The starting design is a nanobody that sits with all three CDRs against its target, a YCII-related domain-containing protein from Alphaproteobacteria.

Target: MTRWVVIFKDTADMLDVRARKDLRDEHVAYAKKHPELLIGGGLKPETDEDFCGALWVVEVATKAEVEELVANDPFYFPAHREFEIFTWGKLLEDQSATL

Starting design: EVQLVESGGGVVQPGRSLRLSCAASGFTVGSRYMHWVRQAPGKGLEWIGNIDIYGDTSYNPSLKSLVTISRDDSTNTLYLQMNSLRAEDTAIYYCARKKYRPFGSKDRSYYWGKGTLVTVSS

The two are predicted to dock like this:
């Protein structure tokens, strides 16, 4: 198993997707049925600004599995959202945090 | 393209209530943070509060008990309810929306309306 980080970079049109409650509910449901998606959340430049992207932390064996997880997300619209995938190493290996 | 038009200002007596409107066009008001800001004569801009895409509001602590922000997505209109108005509430009231700020951008610009004047006078 490898720990991956996915960084999403959105266009303004993604805000219209986020404003749809039906799509938000489907997105939350998708996250709940995929325990390999360990952490997920939106990114804002400041606390009182519109979302500009998102960050995921994922544990799966391959990068292709990460790409499949992104592609099947109800929030994934390639015209509104780009993503990059990185492996991610924990600086303090023996420390844990609950989010 | 993006336009914000405030209305509902005028002369009101102290202690009265007033509701301001902000008609938006060129975007969906429910998809963005929307802000109310005011400027009293000879003063700087004072942030009143905002409403997010979930309908959650945040307010300037000094005004929190006096104001309520709401919106009507069906008419694409933002509202500011003001109660117990005082002479110090005399100001031009603006609605504002931040321009979209892409990942990594340092741009902090806004769309503003023309404002609506509220005068609290006996």
């Amino acid at each position: 198993m490898t720990r991956w980080v996915v960084i999403f970079k959105d266009t303004a049109d993604m805000l219209d997707v986020r404003a749809r409650k039906d799509l938000r509910d489907e997105h939350v449901a998708y996250a709940k049925k995929h325990p390999e998606l360990l952490i997920g959340g939106g990114l804002k430049p400041e606390t009182d600004e519109d979302f500009c992207g998102a960050l995921w932390v994922v544990e799966v064996a391959t990068k292709a599995e990460v790409e499949e997880l992104v592609a099947n997300d109800p929030f994934y619209f390639p015209a509104h959202r780009e993503f990059e995938i990185f492996t991610w190493g924990k600086l303090l290996e023996d420390q844990s945090a609950t989010l | 393209e993006v336009q914000l038009v405030e209305s509902g200002g005028g002369v009101v007596q102290p202690g009265r209530s007033l509701r301001l409107s902000c008609a938006a066009s060129g975007f969906t008001v429910g998809s963005r943070y929307m802000h109310w800001v005011r400027q009293a004569p000879g003063k700087g801009l004072e942030w009143i509060g905002n409403i997010d895409i979930y309908g959650d509001t945040s307010y300037n602590p000094s005004l929190k008990s006096l104001v309520t922000i709401s919106r009507d997505d069906s008419t694409n209109t933002l509202y500011l309810q003001m109660n117990s108005l005082r002479a110090e509430d005399t100001a031009i009231y603006y609605c504002a929306r931040k321009k979209y700020r892409p990942f990594g951008s340092k741009d902090r610009s806004y769309y503003w309306g023309k404002g609506t004047l509220v005068t609290v006078s006996s």

Numbering runs sequentially along each chain, not by an antibody scheme. Binder Y33, K98, R101 and R108 meet the target's largely acidic loop from K44 to D50. Binder S31, R32, I53, Y54 and Y100 lie along the mostly helical stretch from target D10 to R24, while binder F103 reaches the strands. All structures and outcomes here are computed predictions that no measurement has verified.

Variant Y100D gives a loss in predicted affinity. The binder's tyrosine hydrogen bonds to the backbone of target D10 and rests against T11, A12 and L15. With aspartate, the nanobody has no reliable placement, plausibly because a short, charged side chain cannot cover that partly nonpolar patch. The start remains the working design.

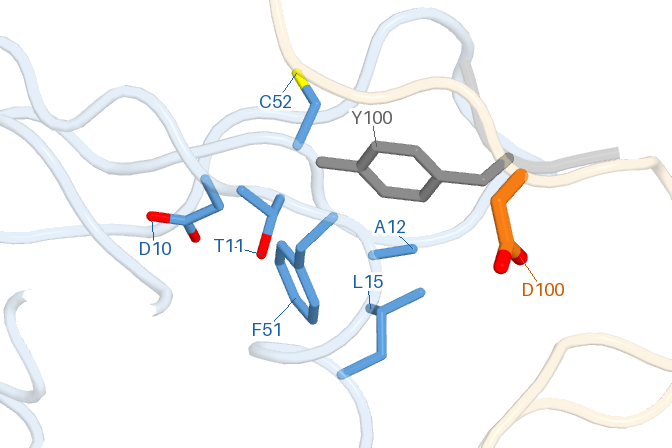
Y100D near target D10, T11, A12 and L15, with the old side chain gray, the new one orange and target residues blue. Only one of the repeated predictions is pictured each time, with dashes for its possible hydrogen bonds; the text follows the consensus of the predictions, so the two can differ.

What Y100I does is sharply reduce predicted binding. No dependable pose emerges, and the tyrosine stays. Isoleucine is nonpolar but has neither a ring to lay against target A12 and L15 nor a hydroxyl for D10, which suggests that hydrophobicity alone is insufficient.

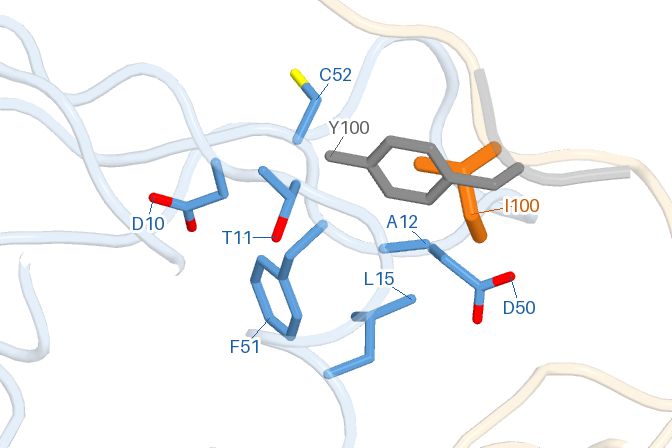
Y100I beside target D10, T11, A12 and L15.

The binder with Y54Q is a weaker predicted hit than the working design. Tyrosine lies against target R24, whereas glutamine finds no lasting partner. A flat ring probably supports the arginine better than a flexible amide does, and binder Y54 is retained.

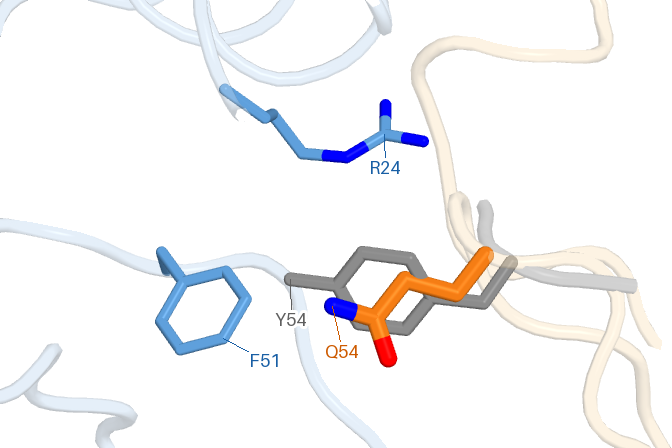
Y54Q with target R24 and F51.

K98R: essentially no change in predicted binding. Arginine reproduces the lysine's salt bridges to target D48 and E49, as well as its packing against E49. Either positive side chain appears to serve, and the working design keeps lysine.

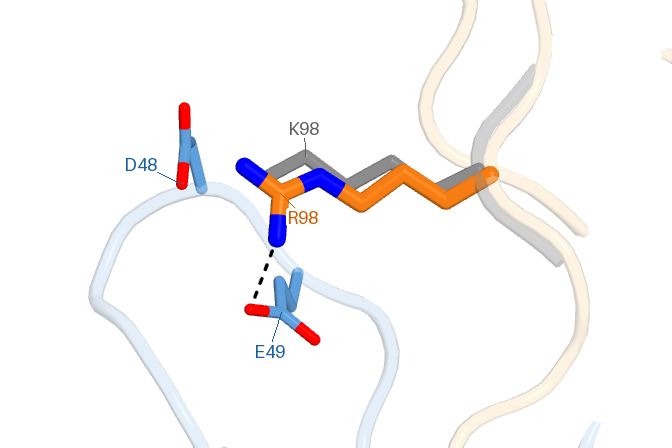
K98R facing target D48 and E49.

Variant G30P/S31R/F103A loses predicted affinity and is dropped. Beforehand, binder G30 only grazes target A19, binder S31 hydrogen bonds to target D16, and binder F103 covers target I7, K9 and L43. The mutant's placement is uncertain. Proline restricts the backbone, arginine adds bulk and alanine removes a ring, but their effects cannot be separated.

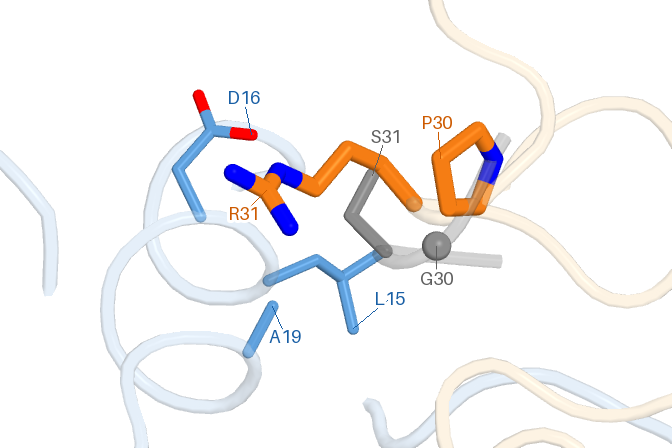
S31R and G30P near target L15, D16 and A19.

What I53M does, basically, is boost predicted binding. Methionine keeps the isoleucine's contact with target R18 and also reaches F51, while binder S31 picks up target L15. The longer, unbranched side chain seems suited to spanning the target's helix and loop. This becomes the working design.

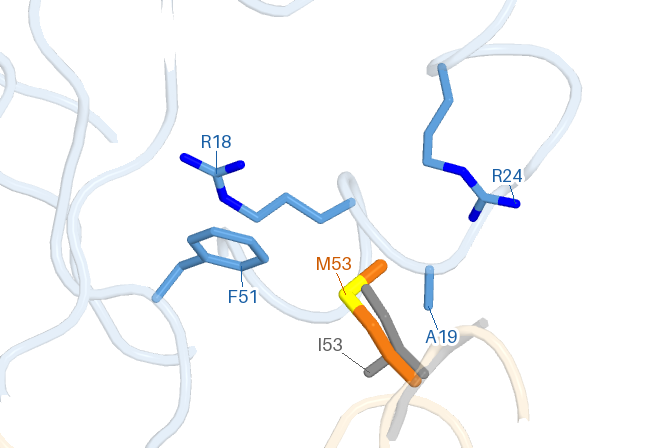
I53M among target R18, A19, R24 and F51.

With Y33L/Y54D/Y100S, the binder is predicted to be a far weaker hit than the working design, and it cannot be placed with confidence. The three tyrosines had engaged, respectively, the target's acidic loop, R24 and F51, and the patch around A12. Losing so much aromatic surface and hydrogen bonding is the likely cause, and all three stay.

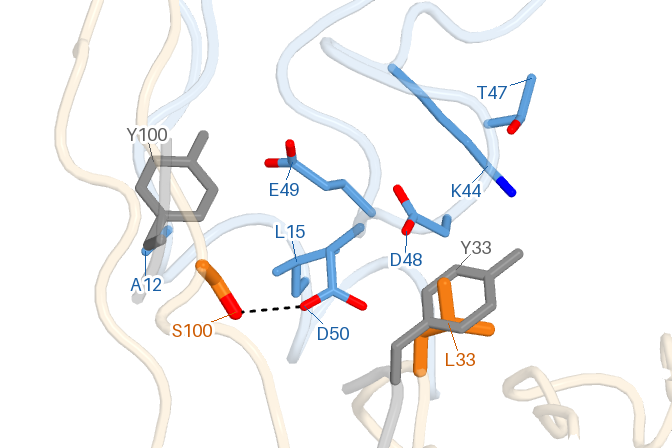
Y33L and Y100S with target A12, L15, K44 and T47 to D50.

F103R: about the same predicted binding. Arginine still lies against target I7 and K9, giving up L43 and forming a salt bridge with E84. The new charge pair may offset the lost packing. The mutation is not carried forward.

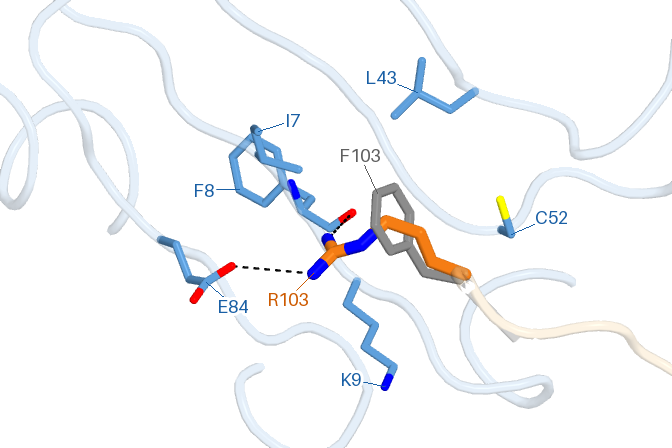
F103R near target I7, K9, L43 and E84.

Variant Y100D, now made alongside I53M, shows a large loss in predicted affinity. Aspartate touches only target A12, giving up the tyrosine's hydrogen bond to D10 and its packing against T11 and L15. Binder R32 also loses a salt bridge to target D50, so the disturbance seems to spread. The working design is unchanged.

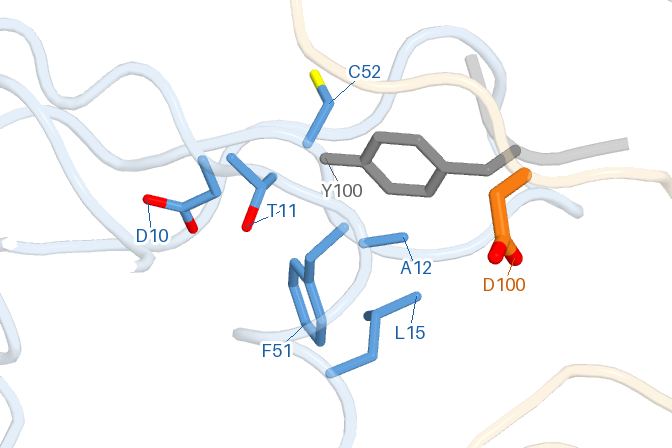
Y100D in the I53M background, beside target D10, T11, A12 and L15.

What S31V/Y33H/M53W does is greatly reduce predicted binding, so it is set aside. Valine trades the serine's contacts with target L15 and D16 for A19. Histidine preserves much of the tyrosine's network, although one backbone hydrogen bond moves from target T47 to E49. Tryptophan adds target R24 to the methionine's contacts, while binder Y54 loses R24. The bulky ring may crowd its neighbour, but no single mutation can be blamed.

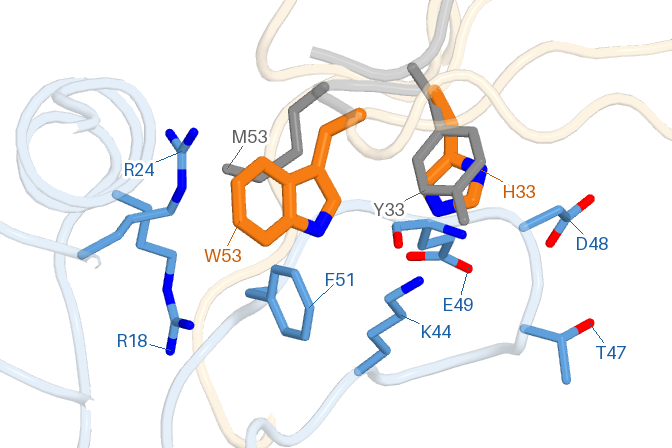
Y33H and M53W with target R18, R24, K44, T47 to E49 and F51.

The binder with Y33S is a weaker hit than the working design in the predictions. Its backbone still bonds to target D50, but the hydrogen bonds to K44 and T47 and the packing against D48 and E49 disappear. Binder S31 also leaves target L15 and D16. New contacts form, from binder S33 and H35 to the target D48 backbone, binder D52 to target K44, and binder M53 to target A19. They apparently cannot replace the tyrosine, which is kept.

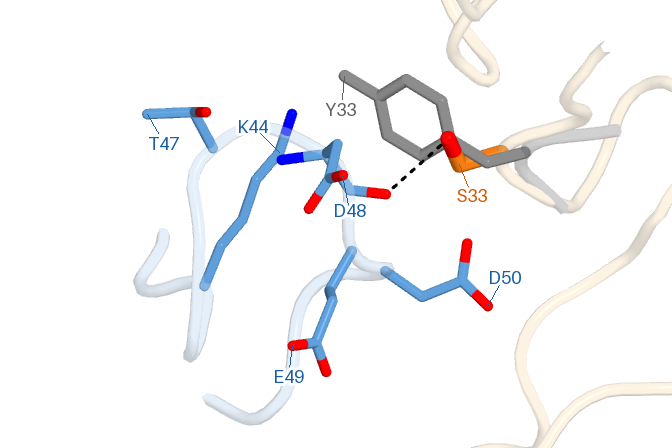
Y33S against target K44 and T47 to D50.

K98H/Y100M/R101M: a much worse predicted binder, with no trustworthy pose. It removes two positive side chains that paired with target E49, one also with D48, along with the tyrosine at target D10 to L15. Both charge pairing and packing probably suffer, and none of the mutations is retained.

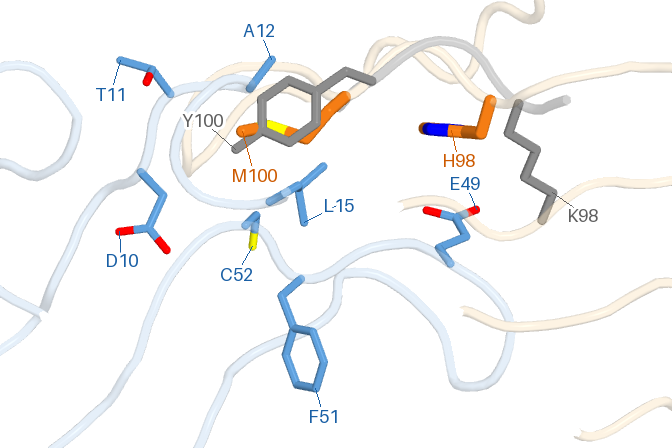
Y100M and K98H near target D10, A12, L15 and E49.

Variant Y33N/Y100E/R101Y brings a steep drop in predicted affinity and is discarded. It replaces two hydrogen-bonding tyrosines and the arginine that paired with target E49. Its pose is too uncertain to interpret, though a more negative binder would plausibly suit this acidic site poorly.

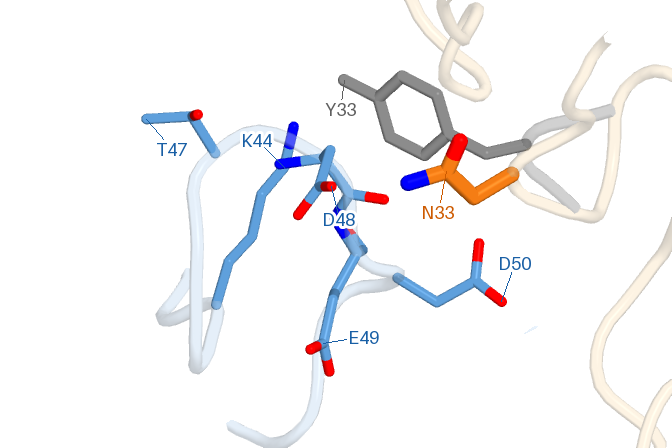
Y33N with target K44 and T47 to D50.

What R101K does is reduce predicted binding. Lysine keeps the salt bridge to target E49 and the contact with P45, but lacks the arginine's packing against E49. The broad guanidinium group seems to offer more than charge, so arginine stays.

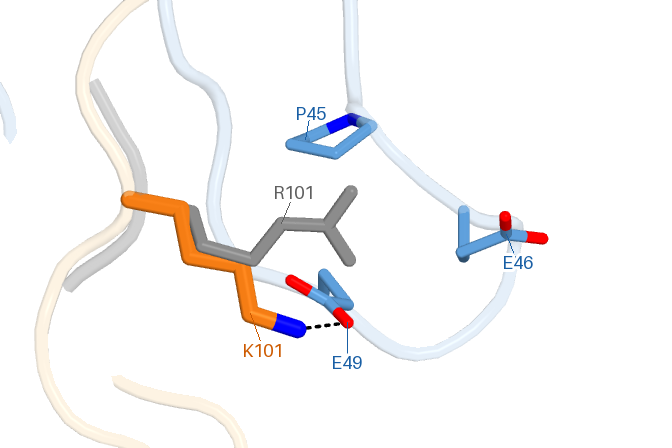
R101K beside target P45, E46 and E49.

The binder with T28Y/R32Y/D52E is a stronger predicted hit than the working design. Binder T28 hardly reached target D16, whereas the new tyrosine rests on target A19, which binder M53 now touches too. Binder Y32 keeps the arginine's packing against target L15 and D50 without its salt bridge. Neither acid at binder position 52 holds a stable contact. Better coverage of the helix may explain the gain, though no mutation is tested alone. All three join the working design.

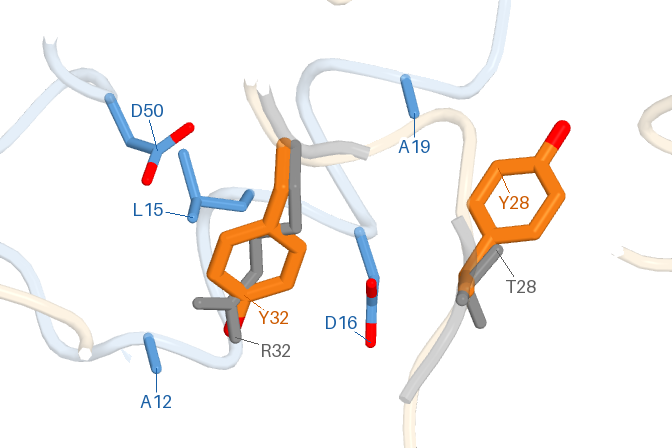
R32Y and T28Y near target L15, D16, A19 and D50.

F103I: a better predicted binder, and the mutation is adopted. In the working design, phenylalanine touches target I7 and K9; isoleucine keeps K9 and exchanges I7 for C52. The compact, branched side chain may fit the strands more closely, but the contacts alone do not explain the gain.

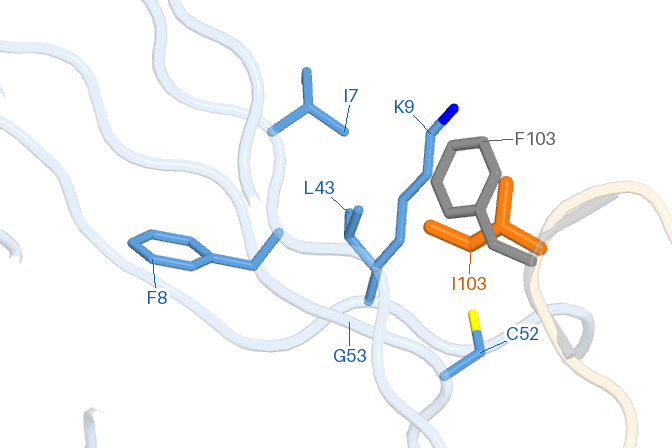
F103I among target I7, K9, L43 and C52.

The best design overall carries T28Y/R32Y/D52E/I53M/F103I. It is predicted to bind far better than the start, with a confidently modelled interface.

Final design: EVQLVESGGGVVQPGRSLRLSCAASGFYVGSYYMHWVRQAPGKGLEWIGNIEMYGDTSYNPSLKSLVTISRDDSTNTLYLQMNSLRAEDTAIYYCARKKYRPIGSKDRSYYWGKGTLVTVSS

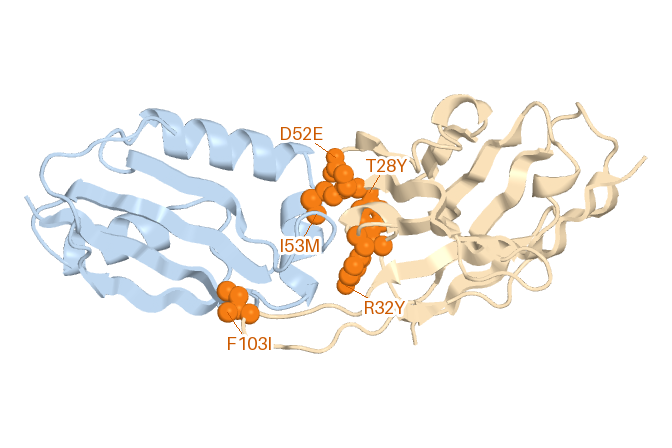
The final complex, with the target pale blue, the binder pale orange and side chains that differ from the start as orange spheres.

For this target, the predictions favor tyrosines at binder positions 33, 54 and 100, facing the target's acidic loop, R24 and the patch from D10 to L15, respectively. They also favor keeping positive charge opposite the loop: lysine or arginine at binder 98, and arginine over lysine at 101. Binder R108 pairs with target E46 but is untested, and binder S31, which bonds to target D16, is changed only in combinations.

The predicted gains come around this core, from methionine at binder 53 between target R18 and F51, isoleucine at binder 103 against target K9 and C52, and binder Y28, Y32 and E52 taken as a set. The changes to avoid are swapping the core tyrosines for smaller polar, acidic or aliphatic side chains and, on less direct evidence, stripping positive charge from CDR3.